The surface to be covered belongs to a HAMP domain-containing protein from Simiduia. It is mostly helical, with a short loop along one side. An exposed tryptophan and several tyrosines offer broad aromatic faces, a cluster of aspartates gives negative charge, and a lysine adds a positive spot. HAMP domains are best known for relaying signals in bacterial membrane receptors. Every structure, contact and outcome described here is computed; nothing has been measured, and whether any of these designs really binds is unknown.

Target: MTHICISDAIEILEELVACLDDAYWEAGTIEDKDRFYNLIYAINRELSELSKLSVQDHNLAYERISLEFTQAKDRLNALKNSVDTQVLRSRTAQHLADCLVSMQQMLG

The binder is an antibody Fv, a heavy-chain and a light-chain variable domain, each numbered sequentially from its own first residue.

Starting design: VH: QVQLVESGGGLVKPGGSLRLSCAASGFTFSKYRMTWIRQAPGQGLEWVSYIERRSDDAYYADSVKGRFTISRDNAKNSLFLQMNSLRVEDTAVYYCARIQLLGALDVWGQGTTVTVSS VL: DIQMTQSPSSLSASVGDRVTITCRASQSVGYSLNWYQQKPGKAPKLLIYAIDNLQSGVPSRFSGSGSGTDFTLTISSLQPEDFATYYCQQFDGDFRWTFGQGTRLEIK

In silico complex, binder last:
Amino acid sequence: MTHICISDAIEILEELVACLDDAYWEAGTIEDKDRFYNLIYAINRELSELSKLSVQDHNLAYERISLEFTQAKDRLNALKNSVDTQVLRSRTAQHLADCLVSMQQMLG
Amino acid sequence: QVQLVESGGGLVKPGGSLRLSCAASGFTFSKYRMTWIRQAPGQGLEWVSYIERRSDDAYYADSVKGRFTISRDNAKNSLFLQMNSLRVEDTAVYYCARIQLLGALDVWGQGTTVTVSS
Amino acid sequence: DIQMTQSPSSLSASVGDRVTITCRASQSVGYSLNWYQQKPGKAPKLLIYAIDNLQSGVPSRFSGSGSGTDFTLTISSLQPEDFATYYCQQFDGDFRWTFGQGTRLEIK
Repeated sequence: MTHICISDAIEILEELVACLDDAYWEAGTIEDKDRFYNLIYAINRELSELSKLSVQDHNLAYERISLEFTQAKDRLNALKNSVDTQVLRSRTAQHLADCLVSMQQMLG
Repeated sequence: QVQLVESGGGLVKPGGSLRLSCAASGFTFSKYRMTWIRQAPGQGLEWVSYIERRSDDAYYADSVKGRFTISRDNAKNSLFLQMNSLRVEDTAVYYCARIQLLGALDVWGQGTTVTVSS
Repeated sequence: DIQMTQSPSSLSASVGDRVTITCRASQSVGYSLNWYQQKPGKAPKLLIYAIDNLQSGVPSRFSGSGSGTDFTLTISSLQPEDFATYYCQQFDGDFRWTFGQGTRLEIK
């Protein structure tokens, strides 16, 4: 497993939410907007659980807490393979792809 | 503390110009899209203009397009609205606001008043 | 352009009442439907984002619901500080923010 601490995980997840929000704005279909929103929701559930932890615990190793984020892993992995077809701008697609790689490395 | 502070409002005659400023603090300004919202006396909220994070894309309501220019200076944490060819119907309190997830406006300034009158 | 129509335009209620304010869009708006509170002489304050997500620091007596074109803001037990004007707002794919006309809530 990785040596990512809770503070590192928060940064990666916050950046991934921002990338997914950009993708939501640019999605060409209601189905893709719905997909991006549901992923944002799942990640925000995890961020909410992490925010309940004491700041002193932020040096501890990160482990997934929420069911919603754990269940979203396969959808996030699948998204990496199709991101170019779901958003209008190649810059947005590339940034989201990079954020997904960072998240995958964090989860091991 | 996250804060937005508008300035530059005042009284101006029709056809005149004004430049509004919005100073941001307490967050990484360059990571957020920003917007101007206005409210005429006794009226509801009206979107005016929005700018992307890197100042290369700006969008305008039809009522102000061609007359107003939104801009930002990320090094100075500042948002601007240049208002030209002002009309009486531009009279309003002007708010700057931070755009968050799904177009929600999560931080607002206190507003600055623009009065366009003969 | 999407038009947002709020109902009612104004209402009077007593402390402790359950209050419901509705917002109807002229066409489906997805998840980008947000609610704001504005007190006289003050800037609006975000209450609820993306239909039903409570903004940090907002009391749990506020809730949102709805889908498609019909959305509701509910205050479960009205407090003296809740007397204000409430706005719904959406963001459409043309990069436009559209607000409802507002609902003024007064103390009876």

In the starting model, heavy-chain Arg33 and Arg53 form salt bridges with target Asp22, while residues of both chains pack against target Trp25. This design is the first reference. Each step asks what a substitution, or a set made together, does to the current reference.

Step 1. What happens when the heavy-chain takes L102G, in CDR-H3?

Prediction: it ranks much lower, and the reference stays. Leu102 packs on target Tyr24 and Tyr37, and its backbone hydrogen-bonds to target Asp21. With Gly102 the model no longer settles on a trustworthy placement. Glycine has no side chain to cover the two tyrosines, which is probably the cost in this pose.

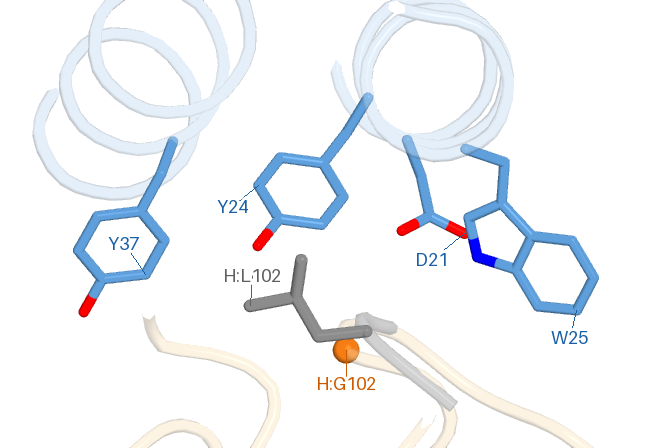
Heavy-chain L102G laid onto the earlier pose, near target Asp21, Tyr24, Trp25 and Tyr37; the old side chain is gray, the new one orange and the target's residues blue. Each close-up shows one of several predicted models, with close polar atoms joined by dashes; the text counts only contacts that most of the models share.

Step 2. How does the reference respond to heavy-chain R53F, in CDR-H2, with light-chain Y49E, in the framework?

Prediction: computed binding goes down sharply, so neither substitution is kept. Arg53 holds a salt bridge with target Asp22, and Tyr49 has no lasting target contact. The variant's pose is too uncertain to read. Phenylalanine carries no charge to pair with Asp22, a likely part of the loss, though the two changes are not separated.

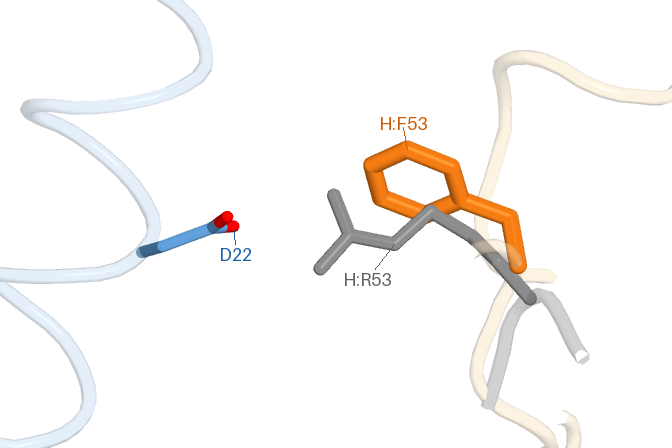
Heavy-chain R53F beside target Asp22.

Step 3. Does light-chain S32V, in CDR-L1, help or hurt?

Prediction: it hurts; the modelled interaction gets weaker and the reference stands. Ser32 only grazes target Tyr24, whereas Val32 packs on it, and heavy-chain Asp57 picks up a salt bridge with target Arg91. These contacts look like gains, so they do not explain the drop.

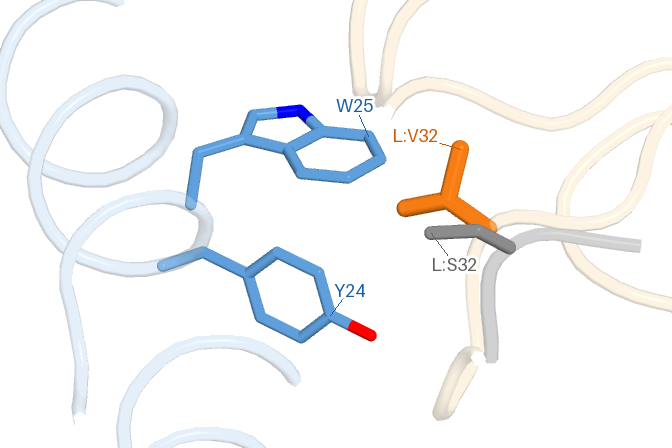
Light-chain S32V near target Tyr24 and Trp25.

Step 4. What do four substitutions do together: heavy-chain R53K/L101Y, in CDR-H2 and CDR-H3, and light-chain D52Q/F95L, in CDR-L2 and CDR-L3?

Prediction: the set ranks lower and is dropped. Lys53 keeps the salt bridge with target Asp22, and Tyr101 packs on target Val17 and Asp21 as Leu101 does. Gln52 loses a marginal touch on target Tyr37. The clearest change is at 95, where Phe95 packs on target Trp25 and Leu95 finds no steady partner. That lost aromatic contact may be the main cost.

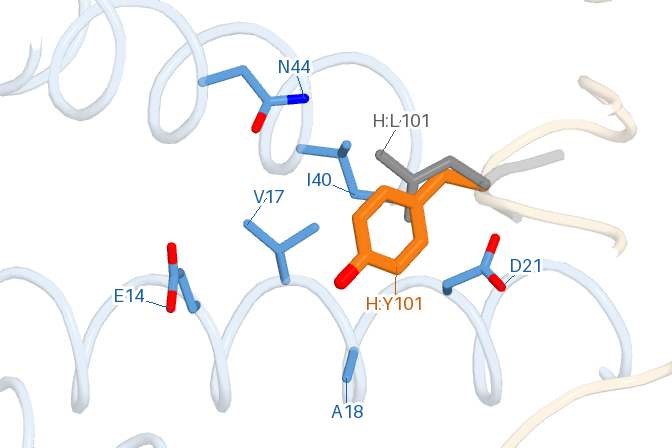
Heavy-chain L101Y among target Glu14, Val17, Ala18, Asp21, Ile40 and Asn44.

Step 5. What follows from heavy-chain R54Y/G103K, in CDR-H2 and CDR-H3, with light-chain Y31F/Y49E, in CDR-L1 and the framework?

Prediction: predicted binding is weaker, and the reference is unchanged. Tyr54 removes an arginine that sits close to target Arg91, and Lys103 gains a salt bridge with target Asp21 and packs on Trp25. Against that, Phe31 keeps its packing on target Tyr37 but loses the hydrogen bonds to Tyr24 and Asp34. Heavy-chain Arg33 and Ile99 and light-chain Trp97 also leave Trp25. Phenylalanine lacks tyrosine's hydroxyl, which probably accounts for the lost bond to Asp34.

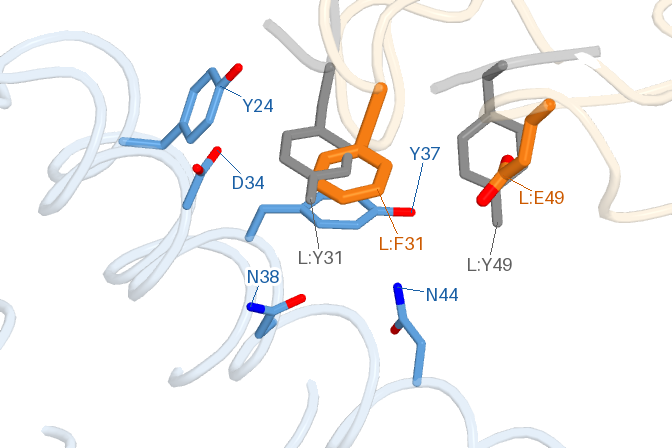
Light-chain Y31F/Y49E near target Tyr24, Asp34, Tyr37, Asn38 and Asn44.

Step 6. How does the design fare with heavy-chain R33M/G103V, in CDR-H1 and CDR-H3, and light-chain G30F/F95V, in CDR-L1 and CDR-L3?

Prediction: far worse, with computed binding well down and nothing carried forward. Arg33 pairs with target Asp22 and packs on Trp25, where Phe95 packs too; Gly103 and Gly30 make only glancing contact. No reliable pose emerges for the variant. Methionine cannot answer an aspartate's charge, a plausible contributor among four changes.

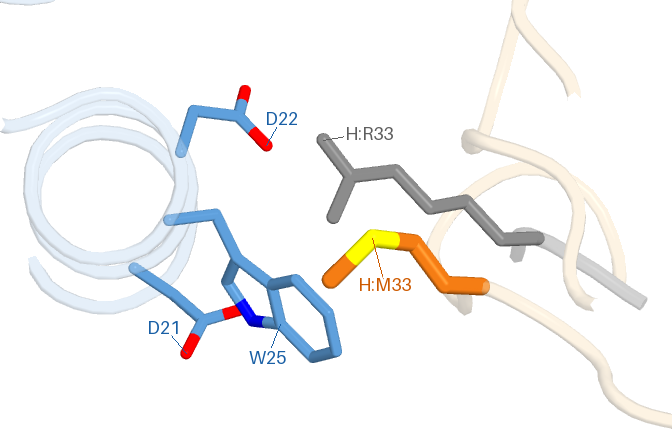
Heavy-chain R33M near target Asp21, Asp22 and Trp25.

Step 7. What is the effect of heavy-chain R33L/L102S, in CDR-H1 and CDR-H3?

Prediction: this pair ranks much lower, leaving the reference in place. It removes Arg33's salt bridge with target Asp22 and puts a small polar residue where Leu102 covers target Tyr24 and Tyr37. The model cannot place the result with confidence. Losing charge at one site and greasy surface at the other is the likely trouble, in unknown proportions.

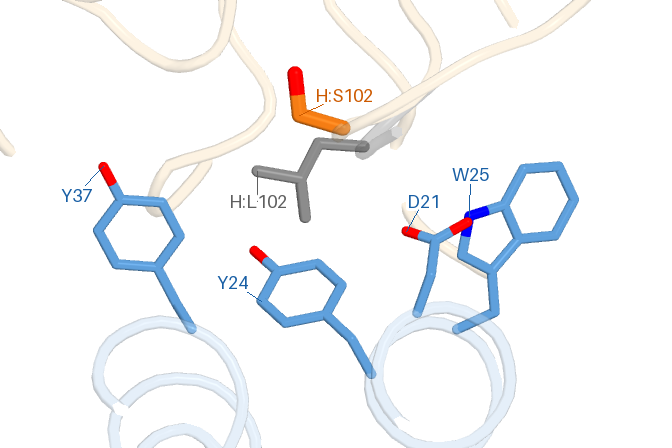
Heavy-chain L102S laid onto the earlier pose, near target Asp21, Tyr24, Trp25 and Tyr37.

Step 8. And if the heavy-chain takes R33E/R53Q/L102Q, in CDR-H1, CDR-H2 and CDR-H3, while the light-chain takes G30A, in CDR-L1?

Prediction: the modelled interaction gets much weaker, and the set is discarded. Both arginines that pair with target Asp22 are gone, along with Leu102's packing on Tyr24 and Tyr37, and the pose cannot be trusted. Glu33 would bring negative charge towards an aspartate, so repulsion probably adds to the loss.

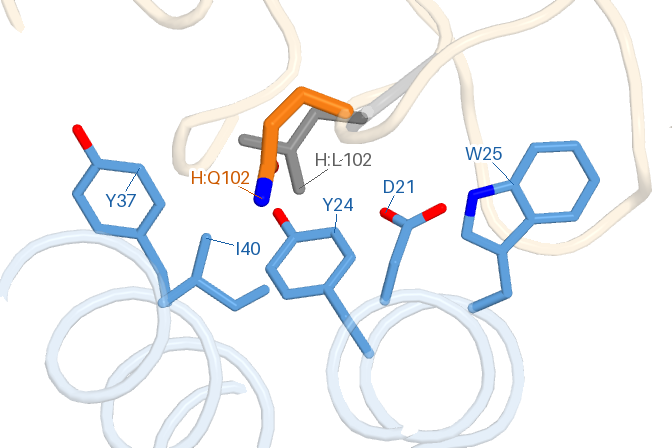
Heavy-chain L102Q laid onto the earlier pose, near target Asp21, Tyr24, Trp25, Tyr37 and Ile40.

Step 9. What does heavy-chain L101Y, in CDR-H3, do alongside light-chain Y31L/F91H/F95N, in CDR-L1 and CDR-L3?

Prediction: the set ranks higher and becomes the new reference. The binder shifts on the target. Tyr101 now packs on target Tyr37 and Ile40, Leu31 packs on Asp34 and Tyr37 with a backbone hydrogen bond to Asp34, and His91 stays on Trp25. Asn95 still packs on Trp25 and adds hydrogen bonds to its backbone and to Lys33. Heavy-chain Arg53 gains a salt bridge with Asp21, though Leu102 loses its backbone bond there. Asparagine's polar side chain can make bonds that phenylalanine's cannot, a likely help, but the four are not tested apart.

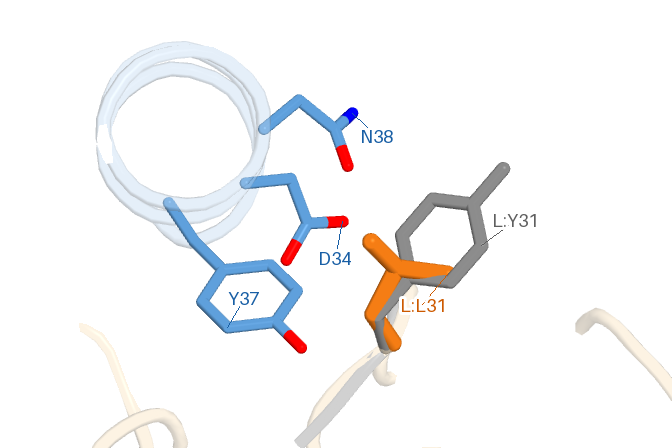
Light-chain Y31L, with the old binder laid onto the new pose, near target Asp34, Tyr37 and Asn38.

Step 10. What does light-chain G93A, in CDR-L3, change on its own?

Prediction: predicted binding is stronger, so Ala93 joins the reference. Gly93 brushes the target loop and the start of the next helix, from Ala27 to Ile30, and also Lys33; Ala93 lightly touches Ile30. Heavy-chain Arg53 gives up its salt bridge with Asp21. The listed contacts do not account for the gain.

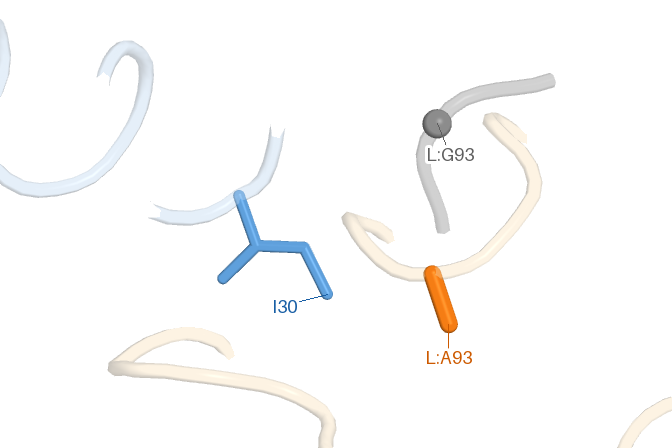
Light-chain G93A, with the old binder laid onto the new pose, near target Ile30.

Step 11. How does the light-chain set L31Y/H91F/A93G/N95Y, in CDR-L1 and CDR-L3, compare?

Prediction: it ranks much lower, and the reference holds. Tyr31 packs on target Tyr24, Asp34 and Tyr37 and hydrogen-bonds to Asp34, and Phe91 stays on Trp25. But Tyr95 loses Asn95's bond to Lys33, and as the pose shifts, heavy-chain Arg33, Tyr50 and Ile99 all come off Trp25. That loosened hold on a large aromatic residue probably outweighs the gains.

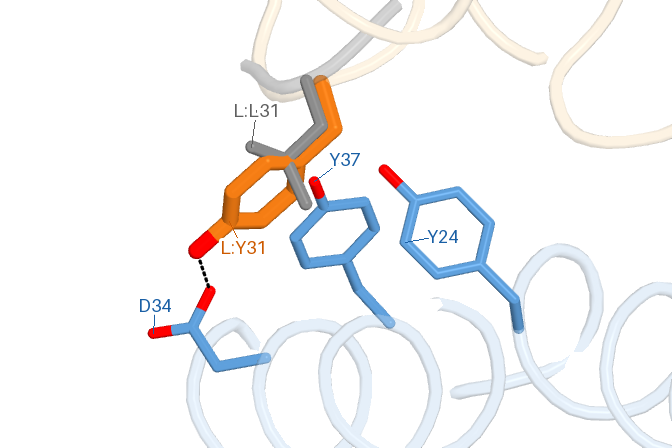
Light-chain L31Y, with the old binder laid onto the new pose, near target Tyr24, Asp34 and Tyr37.

Step 12. What comes of heavy-chain Y101L, in CDR-H3, with light-chain L31H/N53Y/W97L, in CDR-L1, CDR-L2 and CDR-L3?

Prediction: computed binding drops a long way, and the set is rejected. Leu101 no longer packs on target Tyr37 or Ile40, His31 loses its contacts with Asp34, and Asn95's bond to Lys33 disappears. Tyr53 does pack on Tyr41, and heavy-chain Tyr50 and Tyr59 gain hydrogen bonds to Trp25 and Arg89. Trp97, which packs on Trp25, becomes a leucine that hardly meets it; the lost aromatic surface is a likely factor.

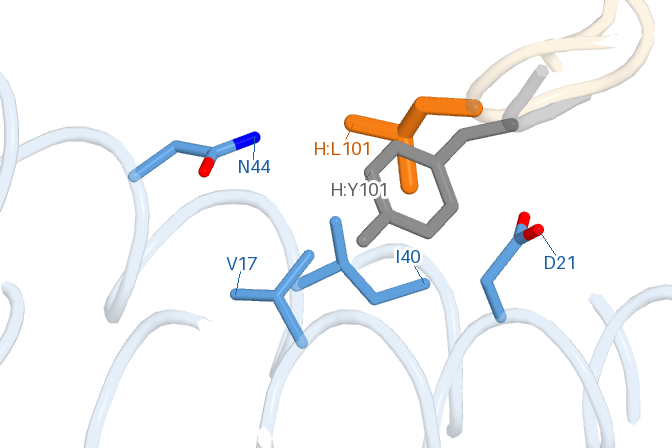
Heavy-chain Y101L, with the old binder laid onto the new pose, near target Val17, Asp21, Ile40 and Asn44.

Step 13. Where does heavy-chain L102F, in CDR-H3, lead when the light-chain takes L31Y/H91N/A93G, in CDR-L1 and CDR-L3?

Prediction: to a much weaker modelled interaction; the reference remains. Phe102 packs on target Tyr24, Tyr37 and Ile40 and regains a backbone bond to Asp21, and Tyr31 bonds to Tyr24 and Asp34. Yet the pose shifts, Tyr101 leaves Tyr37 and Ile40, and Ile99 leaves Trp25. Asn91 scarcely reaches Trp25, perhaps because it is smaller than histidine and not aromatic.

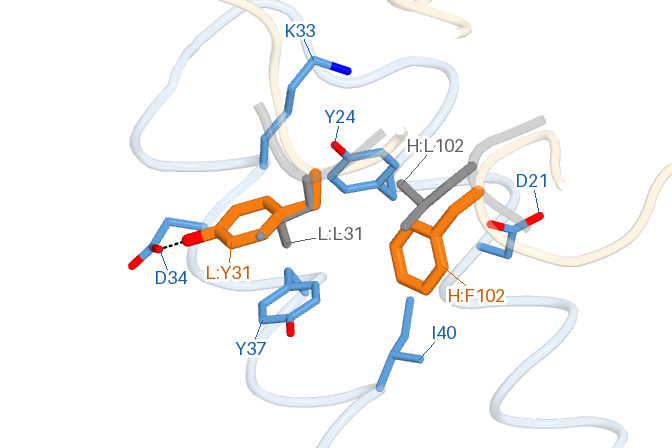
Light-chain L31Y and heavy-chain L102F, with the old binder laid onto the new pose, near target Asp21, Tyr24, Lys33, Asp34, Tyr37 and Ile40.

Step 14. What do light-chain G30Y/D92R, in CDR-L1 and CDR-L3, do as a pair?

Prediction: they rank far below the reference, which is kept. Tyr30 packs on target Ile30 and Asp34, and other light-chain residues gain hydrogen bonds to Tyr41 and Arg45. Asp92, however, hydrogen-bonds to Tyr24 and packs on it and Lys33, while Arg92 just grazes Lys33. Like charges repel, so arginine beside a lysine is a probable weakness.

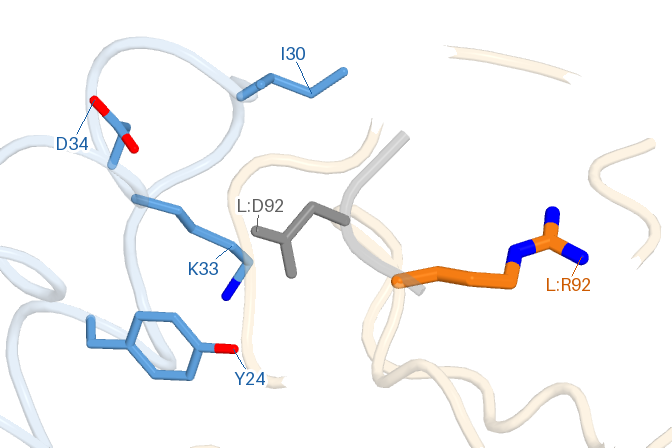
Light-chain D92R near target Tyr24, Ile30, Lys33 and Asp34.

Step 15. Can heavy-chain I99R, in CDR-H3, be accommodated?

Prediction: it appears not; predicted binding is much weaker, and Ile99 stays. Ile99 packs on target Trp25, and with Arg99 the pose is no longer dependable. A charged side chain is probably a poor replacement for a greasy one at this contact.

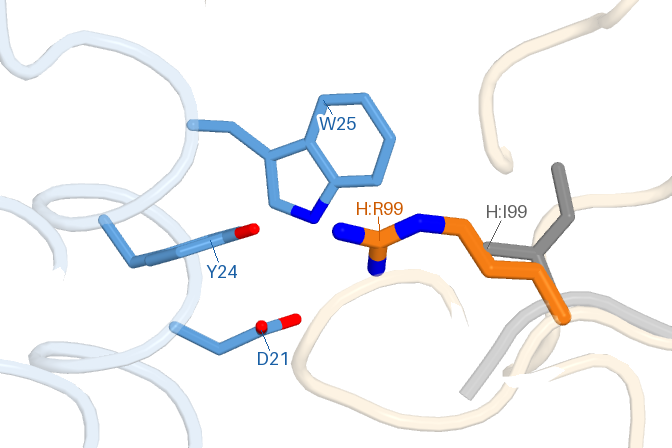
Heavy-chain I99R laid onto the earlier pose, near target Asp21, Tyr24 and Trp25.

Step 16. What does heavy-chain L102G, in CDR-H3, do in the present reference, together with light-chain D52N, in CDR-L2?

Prediction: the pair ranks higher and becomes the reference. Leu102 packs on target Tyr24 and Tyr37, while Gly102 merely brushes them. Neither Asp52 nor Asn52 has a steady target contact, and light-chain Ser32 gains a hydrogen bond to Tyr24. L102G fails alone in the starting design, but here both the surroundings and a second substitution differ. The contacts do not settle why the outcome changes.

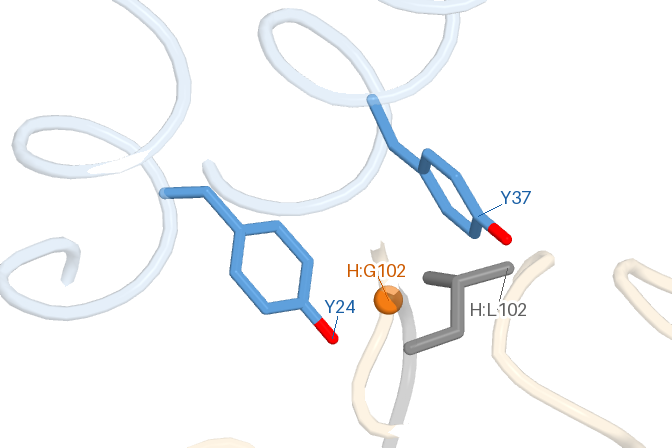
Heavy-chain L102G near target Tyr24 and Tyr37.

Step 17. Does light-chain D94S, in CDR-L3, matter?

Prediction: hardly at all; it ranks about level, and the reference keeps Asp94. Neither residue holds a steady target contact, which fits the flat result.

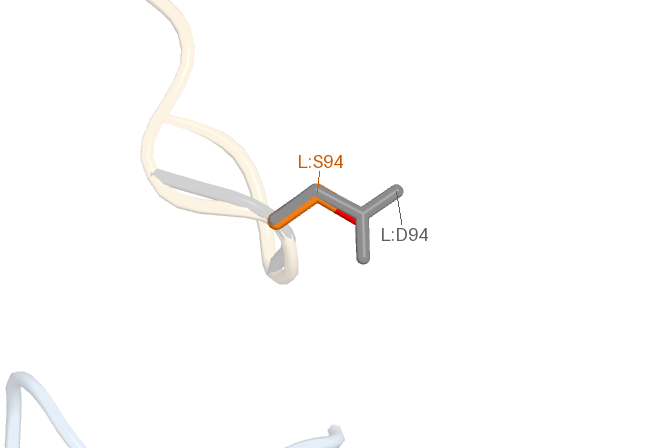
Light-chain D94S, with no target residue close enough to be drawn.

Step 18. What is the result of heavy-chain Y50E, in CDR-H2, with light-chain Y49R, in the framework?

Prediction: computed binding goes down, and the pair is not adopted. Glu50 still packs on target Trp25, Arg49 barely meets Tyr37 just as Tyr49 does, and heavy-chain Glu52 gains a salt bridge with Arg89. But heavy-chain Arg33 loses its salt bridges with Asp21 and Asp22. A new negative charge in this region may disturb that pairing.

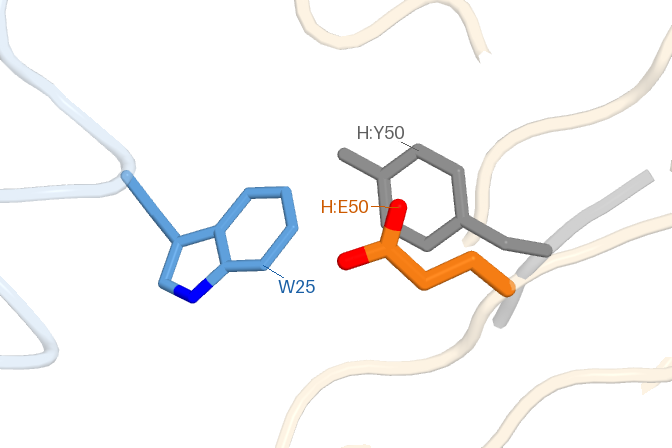
Heavy-chain Y50E near target Trp25.

The best design is therefore the reference set at step 16. It carries heavy-chain L101Y/L102G and light-chain Y31L/D52N/F91H/G93A/F95N, and it ranks far above the starting design.

Final design: VH: QVQLVESGGGLVKPGGSLRLSCAASGFTFSKYRMTWIRQAPGQGLEWVSYIERRSDDAYYADSVKGRFTISRDNAKNSLFLQMNSLRVEDTAVYYCARIQYGGALDVWGQGTTVTVSS VL: DIQMTQSPSSLSASVGDRVTITCRASQSVGLSLNWYQQKPGKAPKLLIYAINNLQSGVPSRFSGSGSGTDFTLTISSLQPEDFATYYCQQHDADNRWTFGQGTRLEIK

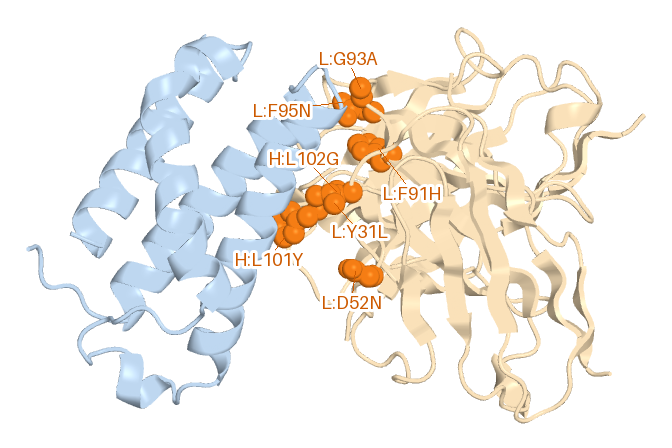
The whole final complex, target pale blue and binder pale orange, with the side chains that differ from the start shown as orange spheres.

The predictions favor a binder that meets this target with positive charge, aromatic and greasy surface, and a few well-placed polar groups. Heavy-chain 33 and 53 face target Asp21 and Asp22 and suit arginine. Every set that removes either charge ranks lower, though always in company; lysine at 53 keeps its salt bridge in a set that still falls.

Target Trp25 wants broad contact. Heavy-chain Ile99 is the best-supported piece, since arginine there fails alone; heavy-chain Tyr50 and light-chain Trp97 also pack on it, with less certain evidence. Light-chain 91 seems to suit an aromatic residue, histidine in the best design. At light-chain 95, asparagine reaches both Trp25 and Lys33, and the sets that put leucine, valine or tyrosine there all rank lower.

Around target Tyr37, heavy-chain Tyr101 and light-chain Leu31 belong to the best design, but tyrosine at 101 also appears in a losing set, so its value depends on its surroundings. So does that of heavy-chain 102: glycine fails alone in the first pose and is accepted, beside D52N, in the later one. Light-chain Ala93 is a gain on its own, and in the final model it packs on target Thr29 and Ile30. Light-chain Ser32 is better left alone than made valine, while light-chain 94 looks free to vary.

What to avoid, on these predictions, is negative charge at heavy-chain 33 or 50, near the aspartates; positive charge at heavy-chain 99 or, less certainly, light-chain 92; and any change that gains a local contact while pulling the binder away from Trp25.